Designing a Minibinder for Bacterial Dephospho-CoA Kinase

The target was bacterial dephospho-CoA kinase.

Target sequence: MLTIGLTGGIGSGKSSVAEMFKDEGAYVIDFDYLARVVVEPDSPAWKDIVDYFGQEILSSDKTLNRSKLAEIVFSDAQSRMVLEGFTHPRIFEKSDTLLKDIKKKDPKAIIIVDIPLLFELSLKQKFDKVILVYISRDLQIERAIQRGVLTKEEIEKRLNAQINIEKKKLLSDYIINNEGSLRNTRDQVRKVTHELKKLVSIQPPRPKELPDGQRSGKINID

Starting binder sequence: MSKEKIIEIGESIIDELSDDSDIREILYKGLRSKFEYLLSESDSESSSEILFRLFMFLSFFYVILR

Here is the predicted structure of the unmutated complex.
Amino acid sequence: MLTIGLTGGIGSGKSSVAEMFKDEGAYVIDFDYLARVVVEPDSPAWKDIVDYFGQEILSSDKTLNRSKLAEIVFSDAQSRMVLEGFTHPRIFEKSDTLLKDIKKKDPKAIIIVDIPLLFELSLKQKFDKVILVYISRDLQIERAIQRGVLTKEEIEKRLNAQINIEKKKLLSDYIINNEGSLRNTRDQVRKVTHELKKLVSIQPPRPKELPDGQRSGKINID
Amino acid sequence: MSKEKIIEIGESIIDELSDDSDIREILYKGLRSKFEYLLSESDSESSSEILFRLFMFLSFFYVILR
């Protein structure tokens, strides 16, 4: 099993590339999926939330009421912290269980973990390989302007706070260039997937793992 | 990394998550409140640790808000 970090900058089209890897038979894991699953009706986190906030936090279908939770996010920092305390440990537990289950059923699995800002979060060392979805800085600005959400000045401020895209390119093991046609991007995804499948089939000797207390980059929830 | 850069990276996460201006405005306010809390909680956390906690906060509450 190989775990692959997938990242990209503003306007890169990372989500589209993640879907292309999924179409090639990779497993795609992202935080959105994990966060939704752990708060599904009757889950442990869902039960804790209902016990603390009361039945009024629910919609008629027993899912969490989005309007009422929005009020909590806006107005009450303590309620935000309580909610995080119920959900974040279970997000990590679900992630670990999912990876273990995939490894058991498919020892040659390629796992794509979709992480925005992978390098800024110092997460490179958590993955066997890192893939960057690359577009030039000029194209990042152009595509972000076309979204119509931010001014050019705001976009440039965001980009300047991040690690330079050309530096990310040098730090990555594989590049998917998404400046061209959709077909050109898919062809690159197929090539990278083929290379990753060769790596997982060789099964190189694993480095010895460090003791759990020496893992860096892990943040306690609440 | 400076406090200003951390906030800008957090805002970049928000902008990648949502095109809805109402959701983004809520998350921008939450980002600043959460960041101030994290700074008051511990002086020993690295910028990467703080950013990861902000990423978890923003991504989770986006899932709730949308």
């Amino acid at each position: 099993m190989l775990t692959i970090g997938l990242t990209g900058g503003i306007g890169s089209g990372k989500s589209s590339v993640a879907e292309m890897f999924k179409d090639e038979g990779a497993y795609v894991i992202d935080f959105d999926y994990l966060a939704r699953v752990v708060v599904e009706p009757d889950s442990p986190a869902w039960k804790d939330i209902v016990d603390y906030f009361g039945q009024e936090i629910l919609s008629s279908d027993k899912t969490l009421n989005r309007s009422k939770l929005a009020e909590i996010v806006f107005s009450d920092a303590q309620s935000r912290m309580v909610l995080e305390g119920f959900t974040h440990p279970r997000i990590f537990e679900k992630s670990d269980t999912l990876l273990k289950d995939i490894k058991k059923k498919d020892p040659k699995a390629i796992i794509i973990v979709d992480i925005p800002l992978l390098f800024e979060l110092s997460l490179k060392q958590k993955f066997d390989k890192v893939i960057l979805v690359y577009i030039s800085r000029d194209l990042q600005i152009e595509r972000a302007i076309q979204r119509g959400v931010l001014t050019k000045e705001e976009i440039e401020k965001r980009l300047n706070a991040q690690i330079n895209i050309e530096k990310k390119k040098l730090l990555s093991d594989y590049i998917i260039n998404n400046e061209g046609s959709l077909r050109n991007t898919r062809d690159q995804v197929r090539k990278v997937t083929h290379e990753l499948k060769k790596l997982v089939s060789i099964q190189p000797p694993r480095p010895k793992e460090l003791p759990d207390g020496q893992r860096s980059g892990k943040i306690n929830i609440d | 990394m400076s406090k200003e850069k951390i906030i800008e990276i957090g805002e970049s996460i928000i902008d990648e998550l949502s095109d809805d201006s109402d959701i983004r405005e809520i998350l921008y306010k939450g980002l600043r409140s959460k960041f101030e809390y994290l700074l008051s909680e511990s002086d020993s956390e690295s910028s990467s640790e703080i950013l990861f906690r902000l990423f978890m906060f923003l991504s989770f509450f986006y899932v709730i808000l949308r």

All structures and binding effects described here were computed, and would need confirmation by experiment.

The first trial made Phe61Leu and Ile64Val in the binder's third helix. Phe61 lay against target Val73, Arg80, Leu83 and Glu84, and Ile64 against Leu69. Under these mutations, predicted affinity went down, so the starting design remained the reference, the best design so far. Val64 still reached target Leu69, but Leu61 kept only Val73. The shorter side chains probably filled this surface less well.

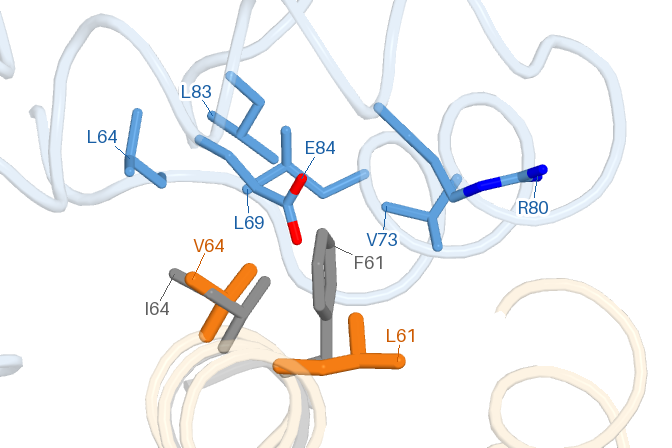
Phe61Leu and Ile64Val near target Leu69, Val73, Arg80, Leu83 and Glu84, with old side chains gray, new ones orange and target residues blue. Here and below, any dashes link polar atoms that lie close in one sampled model; the text goes by what most predictions agree on, which may be fewer bonds.

Trial 2 combined Phe52Leu and Phe60Trp. Phe52 touched target Phe92, Leu123 and Ile219, while Phe60 rested on Phe31, Val39, Leu83, Thr87 and His88. Incorporating the pair reduced computed affinity. Leu52 lost target Phe92, and Trp60 gave up Phe31 and Val39 while gaining Ile91 and a hydrogen bond to Thr87. Binder Phe61 also lost some packing, suggesting that the larger ring disturbed its neighbor.

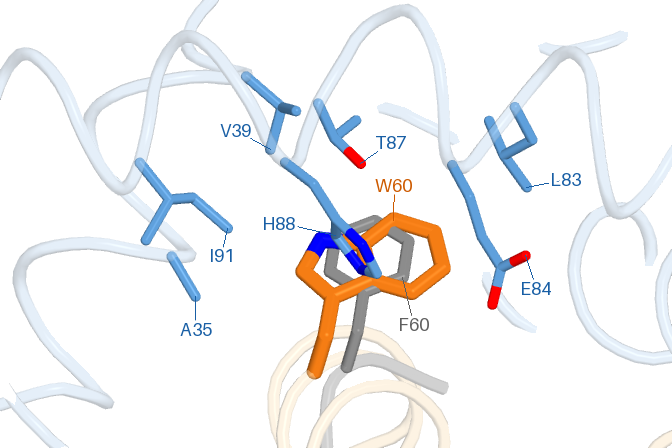
Phe60Trp among target Val39, Leu83, Thr87, His88 and Ile91.

Trial 3 made Glu16Phe and Asp19Ala, replacing residues that formed salt bridges with target Lys14 and Arg147, respectively. The binder ended up with far weaker predicted binding, and could not be placed reliably on the target. Removing carboxylates that faced positive charges was a plausible cause.

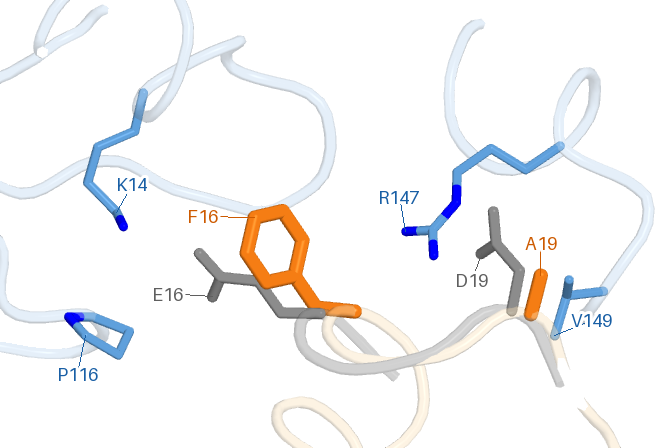
Glu16Phe and Asp19Ala overlaid on the reference pose, near target Lys14 and Arg147.

Trial 4 paired Leu51Trp with Met56Gly. Leu51 only grazed target Glu120 and Leu121, whereas Met56 nestled against Phe31, His88 and Phe92. When these were introduced into the reference, modelled binding declined sharply, leaving the binding mode uncertain. Glycine removes side-chain packing and tends to destabilize helices, and tryptophan may have been too bulky.

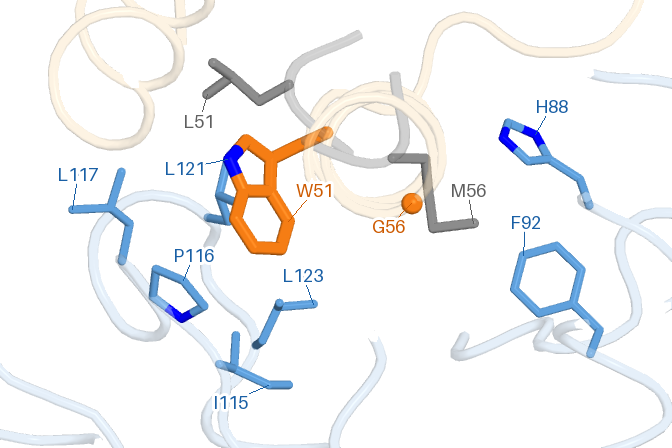
Met56Gly and Leu51Trp near target His88, Phe92 and Leu121.

Trial 5 tested Asp19Glu, at the bridge to target Arg147, with Met56Ala, at the aromatic patch around target Phe31. Placed in the reference, they shifted predicted binding very unfavorably. Glu19 kept its charge but lost the bridge, and Ala56 scarcely reached target Phe31 and His88. Side-chain length may therefore have mattered at either site.

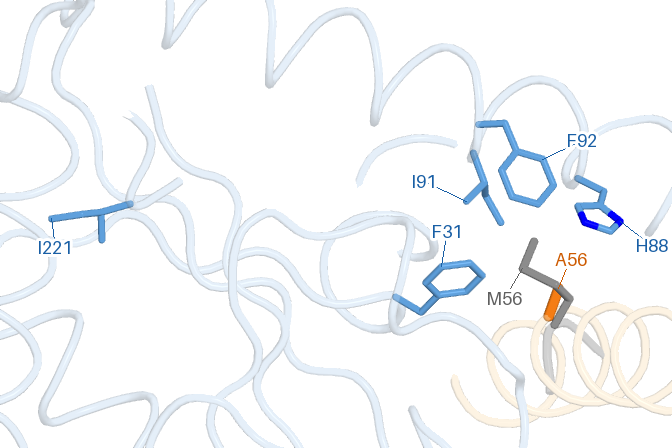
Met56Ala beside target Phe31, His88 and Phe92.

Trial 6 introduced Glu11Phe and Glu49Gln. Glu11 both packed against target Arg158 and formed a salt bridge with it, while Glu49 had no lasting target contact. Under these mutations, predicted affinity went up, and this design became the reference. Phe11 kept the packing without the bridge, and Gln49 remained out of contact. An aromatic ring can lie favorably against arginine, although removing the charge at position 49 could also have contributed.

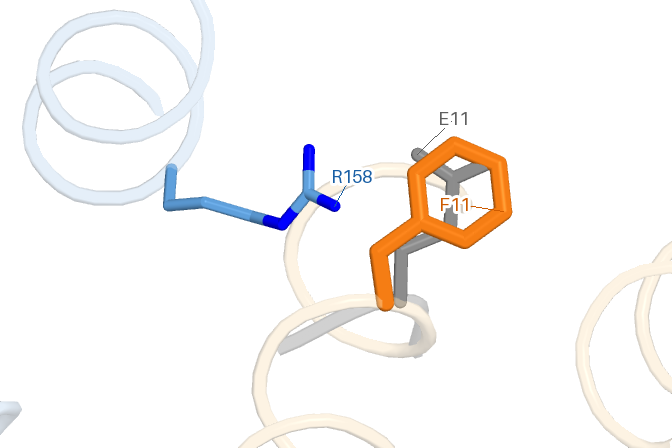
Glu11Phe beside target Arg158.

Trial 7 combined Asp19Leu and Leu51Glu, changing the partner of target Arg147 and the residue that brushed target Glu120 and Leu121. Incorporating them greatly reduced computed affinity, and no dependable pose emerged. Leucine could not form the salt bridge, and the new glutamate may have been repelled by target Glu120.

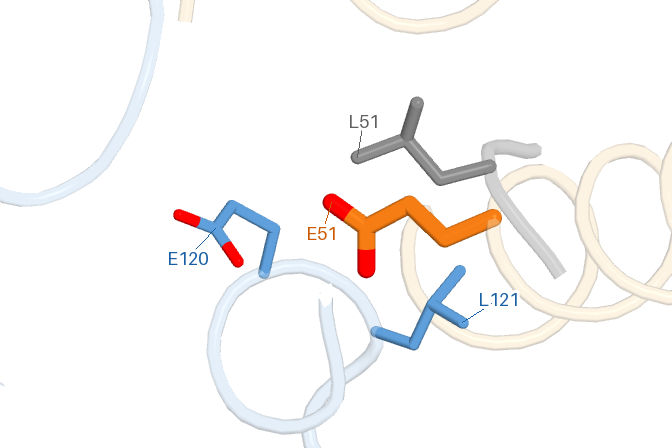
Leu51Glu overlaid on the reference pose, near target Glu120 and Leu121.

Trial 8 made Glu8Ile and Phe61Val. Glu8 formed salt bridges with target Lys157 and Arg158 and touched Ala161, while Phe61 spanned the surface from target Val73 to Glu84. The binder was predicted to end up binding worse. Ile8 packed against Glu8's former partners without polar bonds, and Val61 kept only target Val73. As with leucine earlier, a short, branched residue may have been a poor fit at position 61.

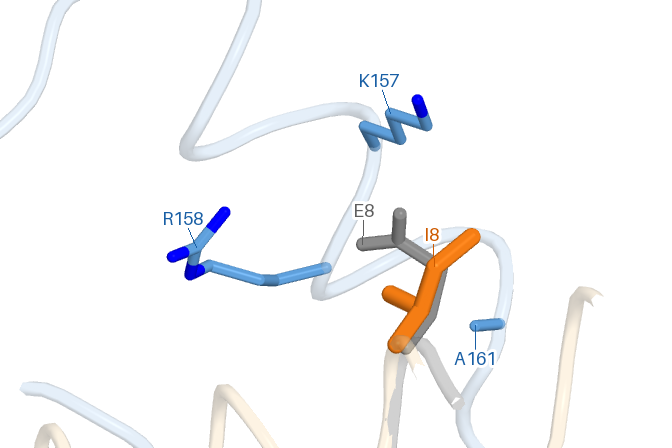
Glu8Ile near target Lys157, Arg158 and Ala161.

Trial 9 paired Ser33Glu with Phe61Met. Ser33 hydrogen-bonded to target Arg80, which was also among Phe61's packing partners. When these entered the reference, modelled binding held about steady, and neither was kept. Glu33 formed a salt bridge with target Arg80, while Met61 exchanged the ring's contacts for target Phe74. The effects may have cancelled, or both may have been small.

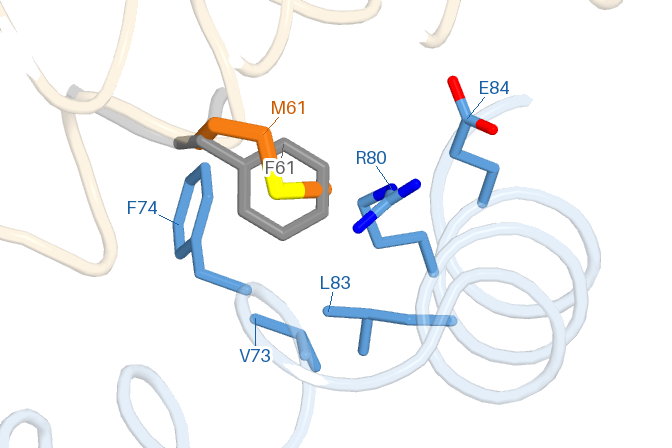
Phe61Met near target Val73, Phe74, Arg80 and Glu84.

Trial 10 tested Phe52Tyr and Leu65Phe. Phe52 rested on target Phe92 and Leu123, and Leu65 on Ala70 and Phe74. The pair shifted predicted binding strongly for the worse. Phe65 added contact with target Arg66, but Tyr52 only skimmed Phe92 and Leu121, and binder Phe60 and Phe61 lost some packing. The hydroxyl may have suited its nonpolar surroundings poorly, or the extra bulk may have displaced the helix.

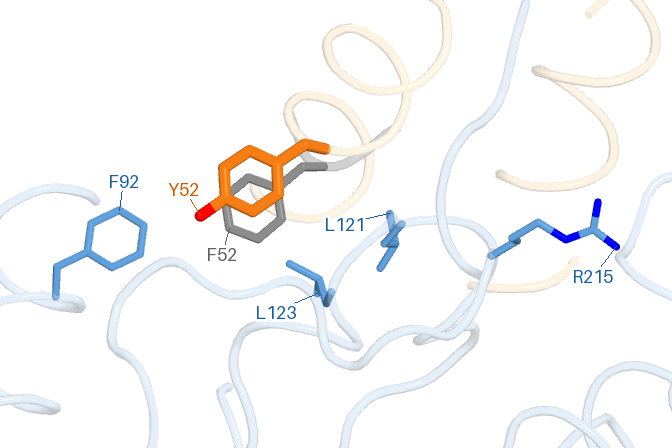
Phe52Tyr near target Phe92, Leu121 and Leu123.

Trial 11 made Lys5His and Arg24His, whose original side chains touched target Ala161 and Val149, respectively. Under these mutations, computed affinity fell steeply. His5 kept its contact and added a hydrogen bond to the backbone of target Ala161. His24 hardly reached target Val149, and binder Phe55 lost target Phe31. Arginine's reach may have mattered, but these modest changes did not explain so large a drop.

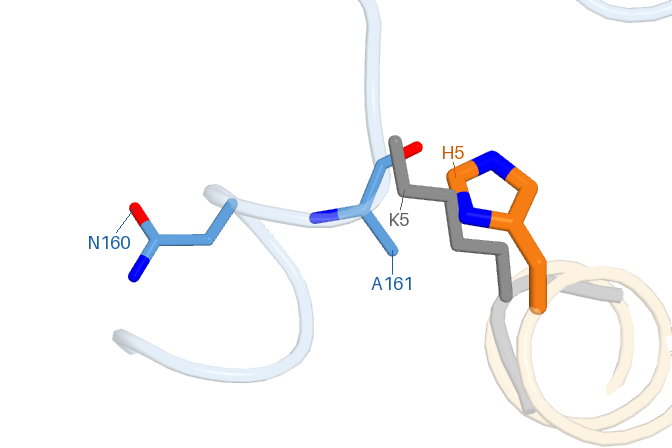
Lys5His beside target Asn160 and Ala161.

Trial 12 combined Arg24Phe and Tyr28Asp in the second helix. Arg24 lay against target Val149, and Tyr28 hydrogen-bonded to target Arg158. Incorporating them cut predicted affinity severely, with no trustworthy placement of the binder. Aspartate complemented target Arg158 in charge but may have been too short, and a rigid ring again replaced the flexible Arg24.

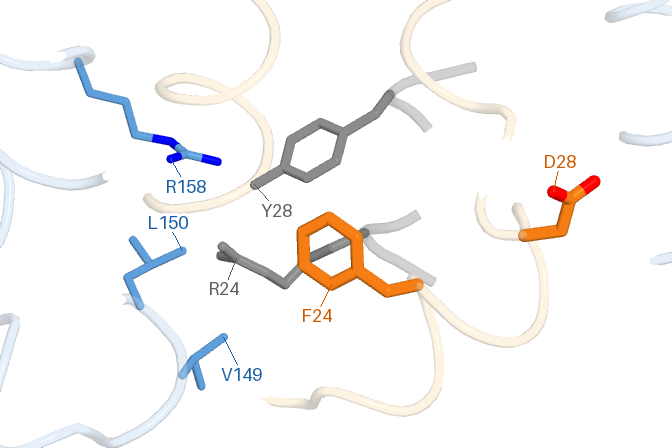
Arg24Phe and Tyr28Asp near target Val149, Leu150 and Arg158.

Trial 13 introduced Asp19Pro and Arg66Leu. Asp19 paired with target Arg147. Binder Arg66 formed a salt bridge with target Asp32, sat near the like-charged Arg36, and made a backbone hydrogen bond to the target's own Arg66. The binder ended up binding far worse in the prediction. Pro19 had no persistent contact, and Leu66 kept only the backbone bond. Losing the salt bridges probably outweighed any relief from repulsion.

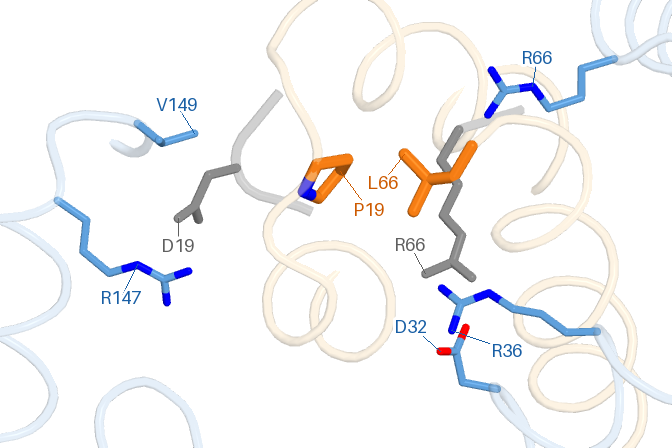
Arg66Leu and Asp19Pro near target Asp32, Arg36, Arg66 and Arg147.

Trial 14 paired Ser12Asp with Phe52Ile. Ser12 hydrogen-bonded to target Gln162, and Phe52 packed against target Phe92 and Leu123. When these were introduced, modelled binding declined markedly, and the pose became uncertain. Aspartate may have forced a charge into a confined site, while isoleucine may have failed to match the flat ring's packing.

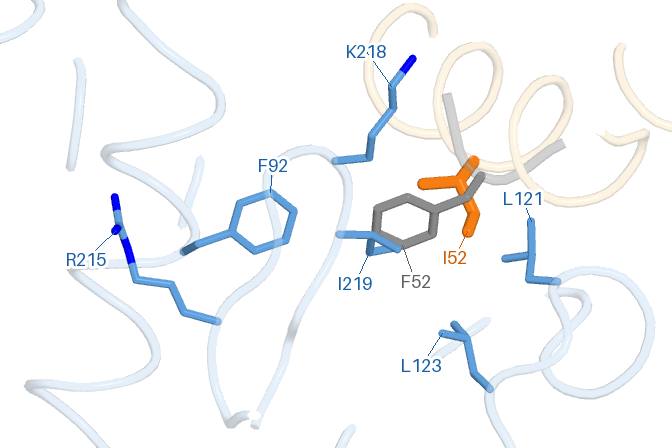
Phe52Ile near target Phe92, Leu123 and Ile219.

Trial 15 tested Glu8Gln and Gly30Leu. Glu8 formed salt bridges with target Lys157 and Arg158, while Gly30 made only glancing contact with target Phe74. Together they shifted predicted binding favorably, and the design became the reference. Gln8 packed against target Lys157 and Ala161 and hydrogen-bonded to Arg158, and Leu30 reached target Arg80. Leucine may have added packing and steadied the helix, though neither mutation was tested alone. The gain came despite binder Phe60 losing target Phe31, Leu83 and His88.

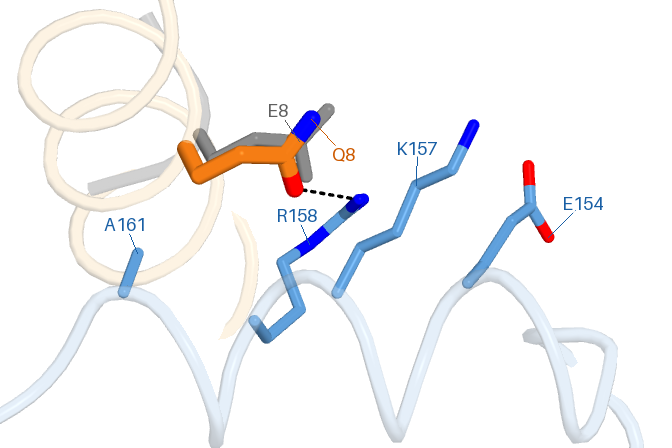
Glu8Gln near target Lys157, Arg158 and Ala161.

Trial 16 made Phe61Met and Ile64Met. Phe61 still covered target Val73, Arg80, Leu83 and Glu84, and Ile64 touched Leu69. Under these mutations, computed affinity held roughly steady, and the reference was retained. Met61 kept only target Val73, and Met64 kept Leu69. Leucine and valine at position 61 had left the same contact in designs that fared worse, so contacts alone did not explain the difference. Methionine's flexibility may have helped.

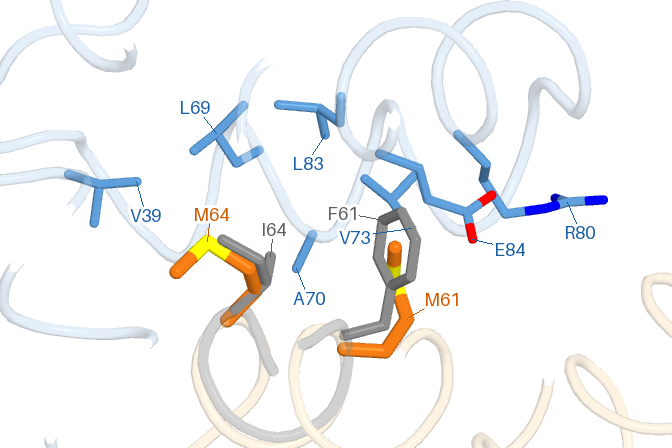
Phe61Met and Ile64Met near target Leu69, Val73, Arg80 and Leu83.

Trial 17 combined Phe57Gln and Phe60Leu. Phe57 lay against target Arg80 and Glu84, and Phe60 against Thr87. Incorporating them lowered predicted affinity. Gln57 hydrogen-bonded to target Glu84 but lost Arg80, while Leu60 touched Leu83, Glu84 and Thr87. Binder Gln8 and Ser33 also lost their hydrogen bonds. The new contacts apparently did not compensate for these losses and the missing rings.

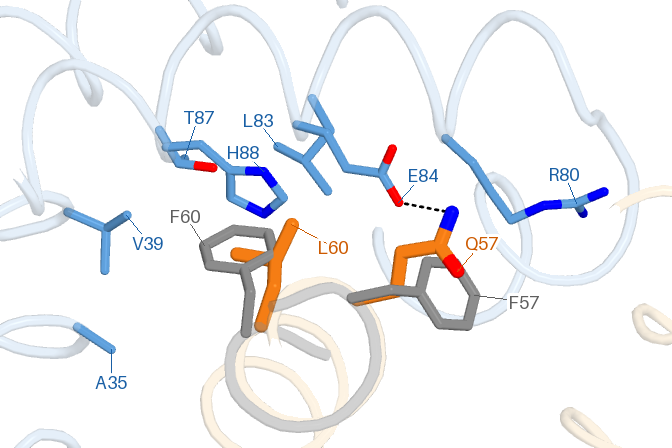
Phe60Leu and Phe57Gln near target Arg80, Leu83, Glu84 and Thr87.

The best design overall came from trial 15 and carried Glu8Gln, Glu11Phe, Gly30Leu and Glu49Gln. It was predicted to bind better than the starting design, with a confidently modelled interface.

Final binder sequence: MSKEKIIQIGFSIIDELSDDSDIREILYKLLRSKFEYLLSESDSESSSQILFRLFMFLSFFYVILR

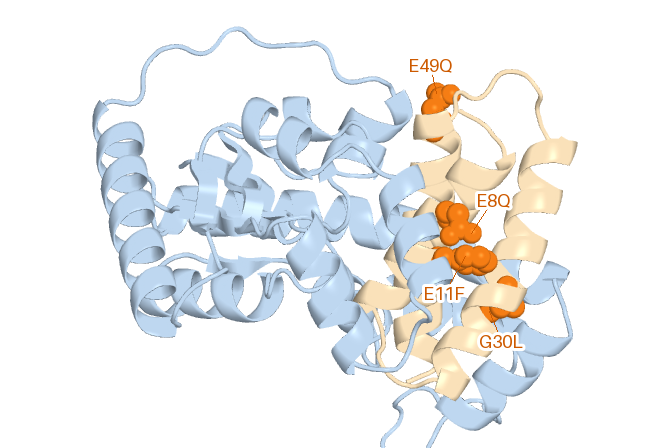
The final complex, with the target pale blue, the binder pale orange and side chains that differ from the start as orange spheres.

Because mutations came in pairs, preferences at single positions remained inferences. The predictions favored a hydrophobic third helix, with binder Phe52 against target Phe92, Met56 against Phe31 and His88, Phe57 against Arg80, and Phe60 against Thr87. Position 61 suited phenylalanine or methionine. They also favored keeping binder Glu16, Asp19 and Arg66 opposite target Lys14, Arg147 and Asp32, along with Ser12, Arg24 and Tyr28. Asp19 stood out, since every design that replaced it, even with glutamate, fared far worse.

Near target Arg158, binder Asp15 supplied a salt bridge, while the favored design had neutral, polar Gln8 and aromatic Phe11. It also placed nonpolar Leu30 against target Arg80. The predictions argued against small residues at binder position 56, short branched ones at 61, bulk or negative charge at 51, and replacing Phe52, Phe60 or Arg24 with the residues tried.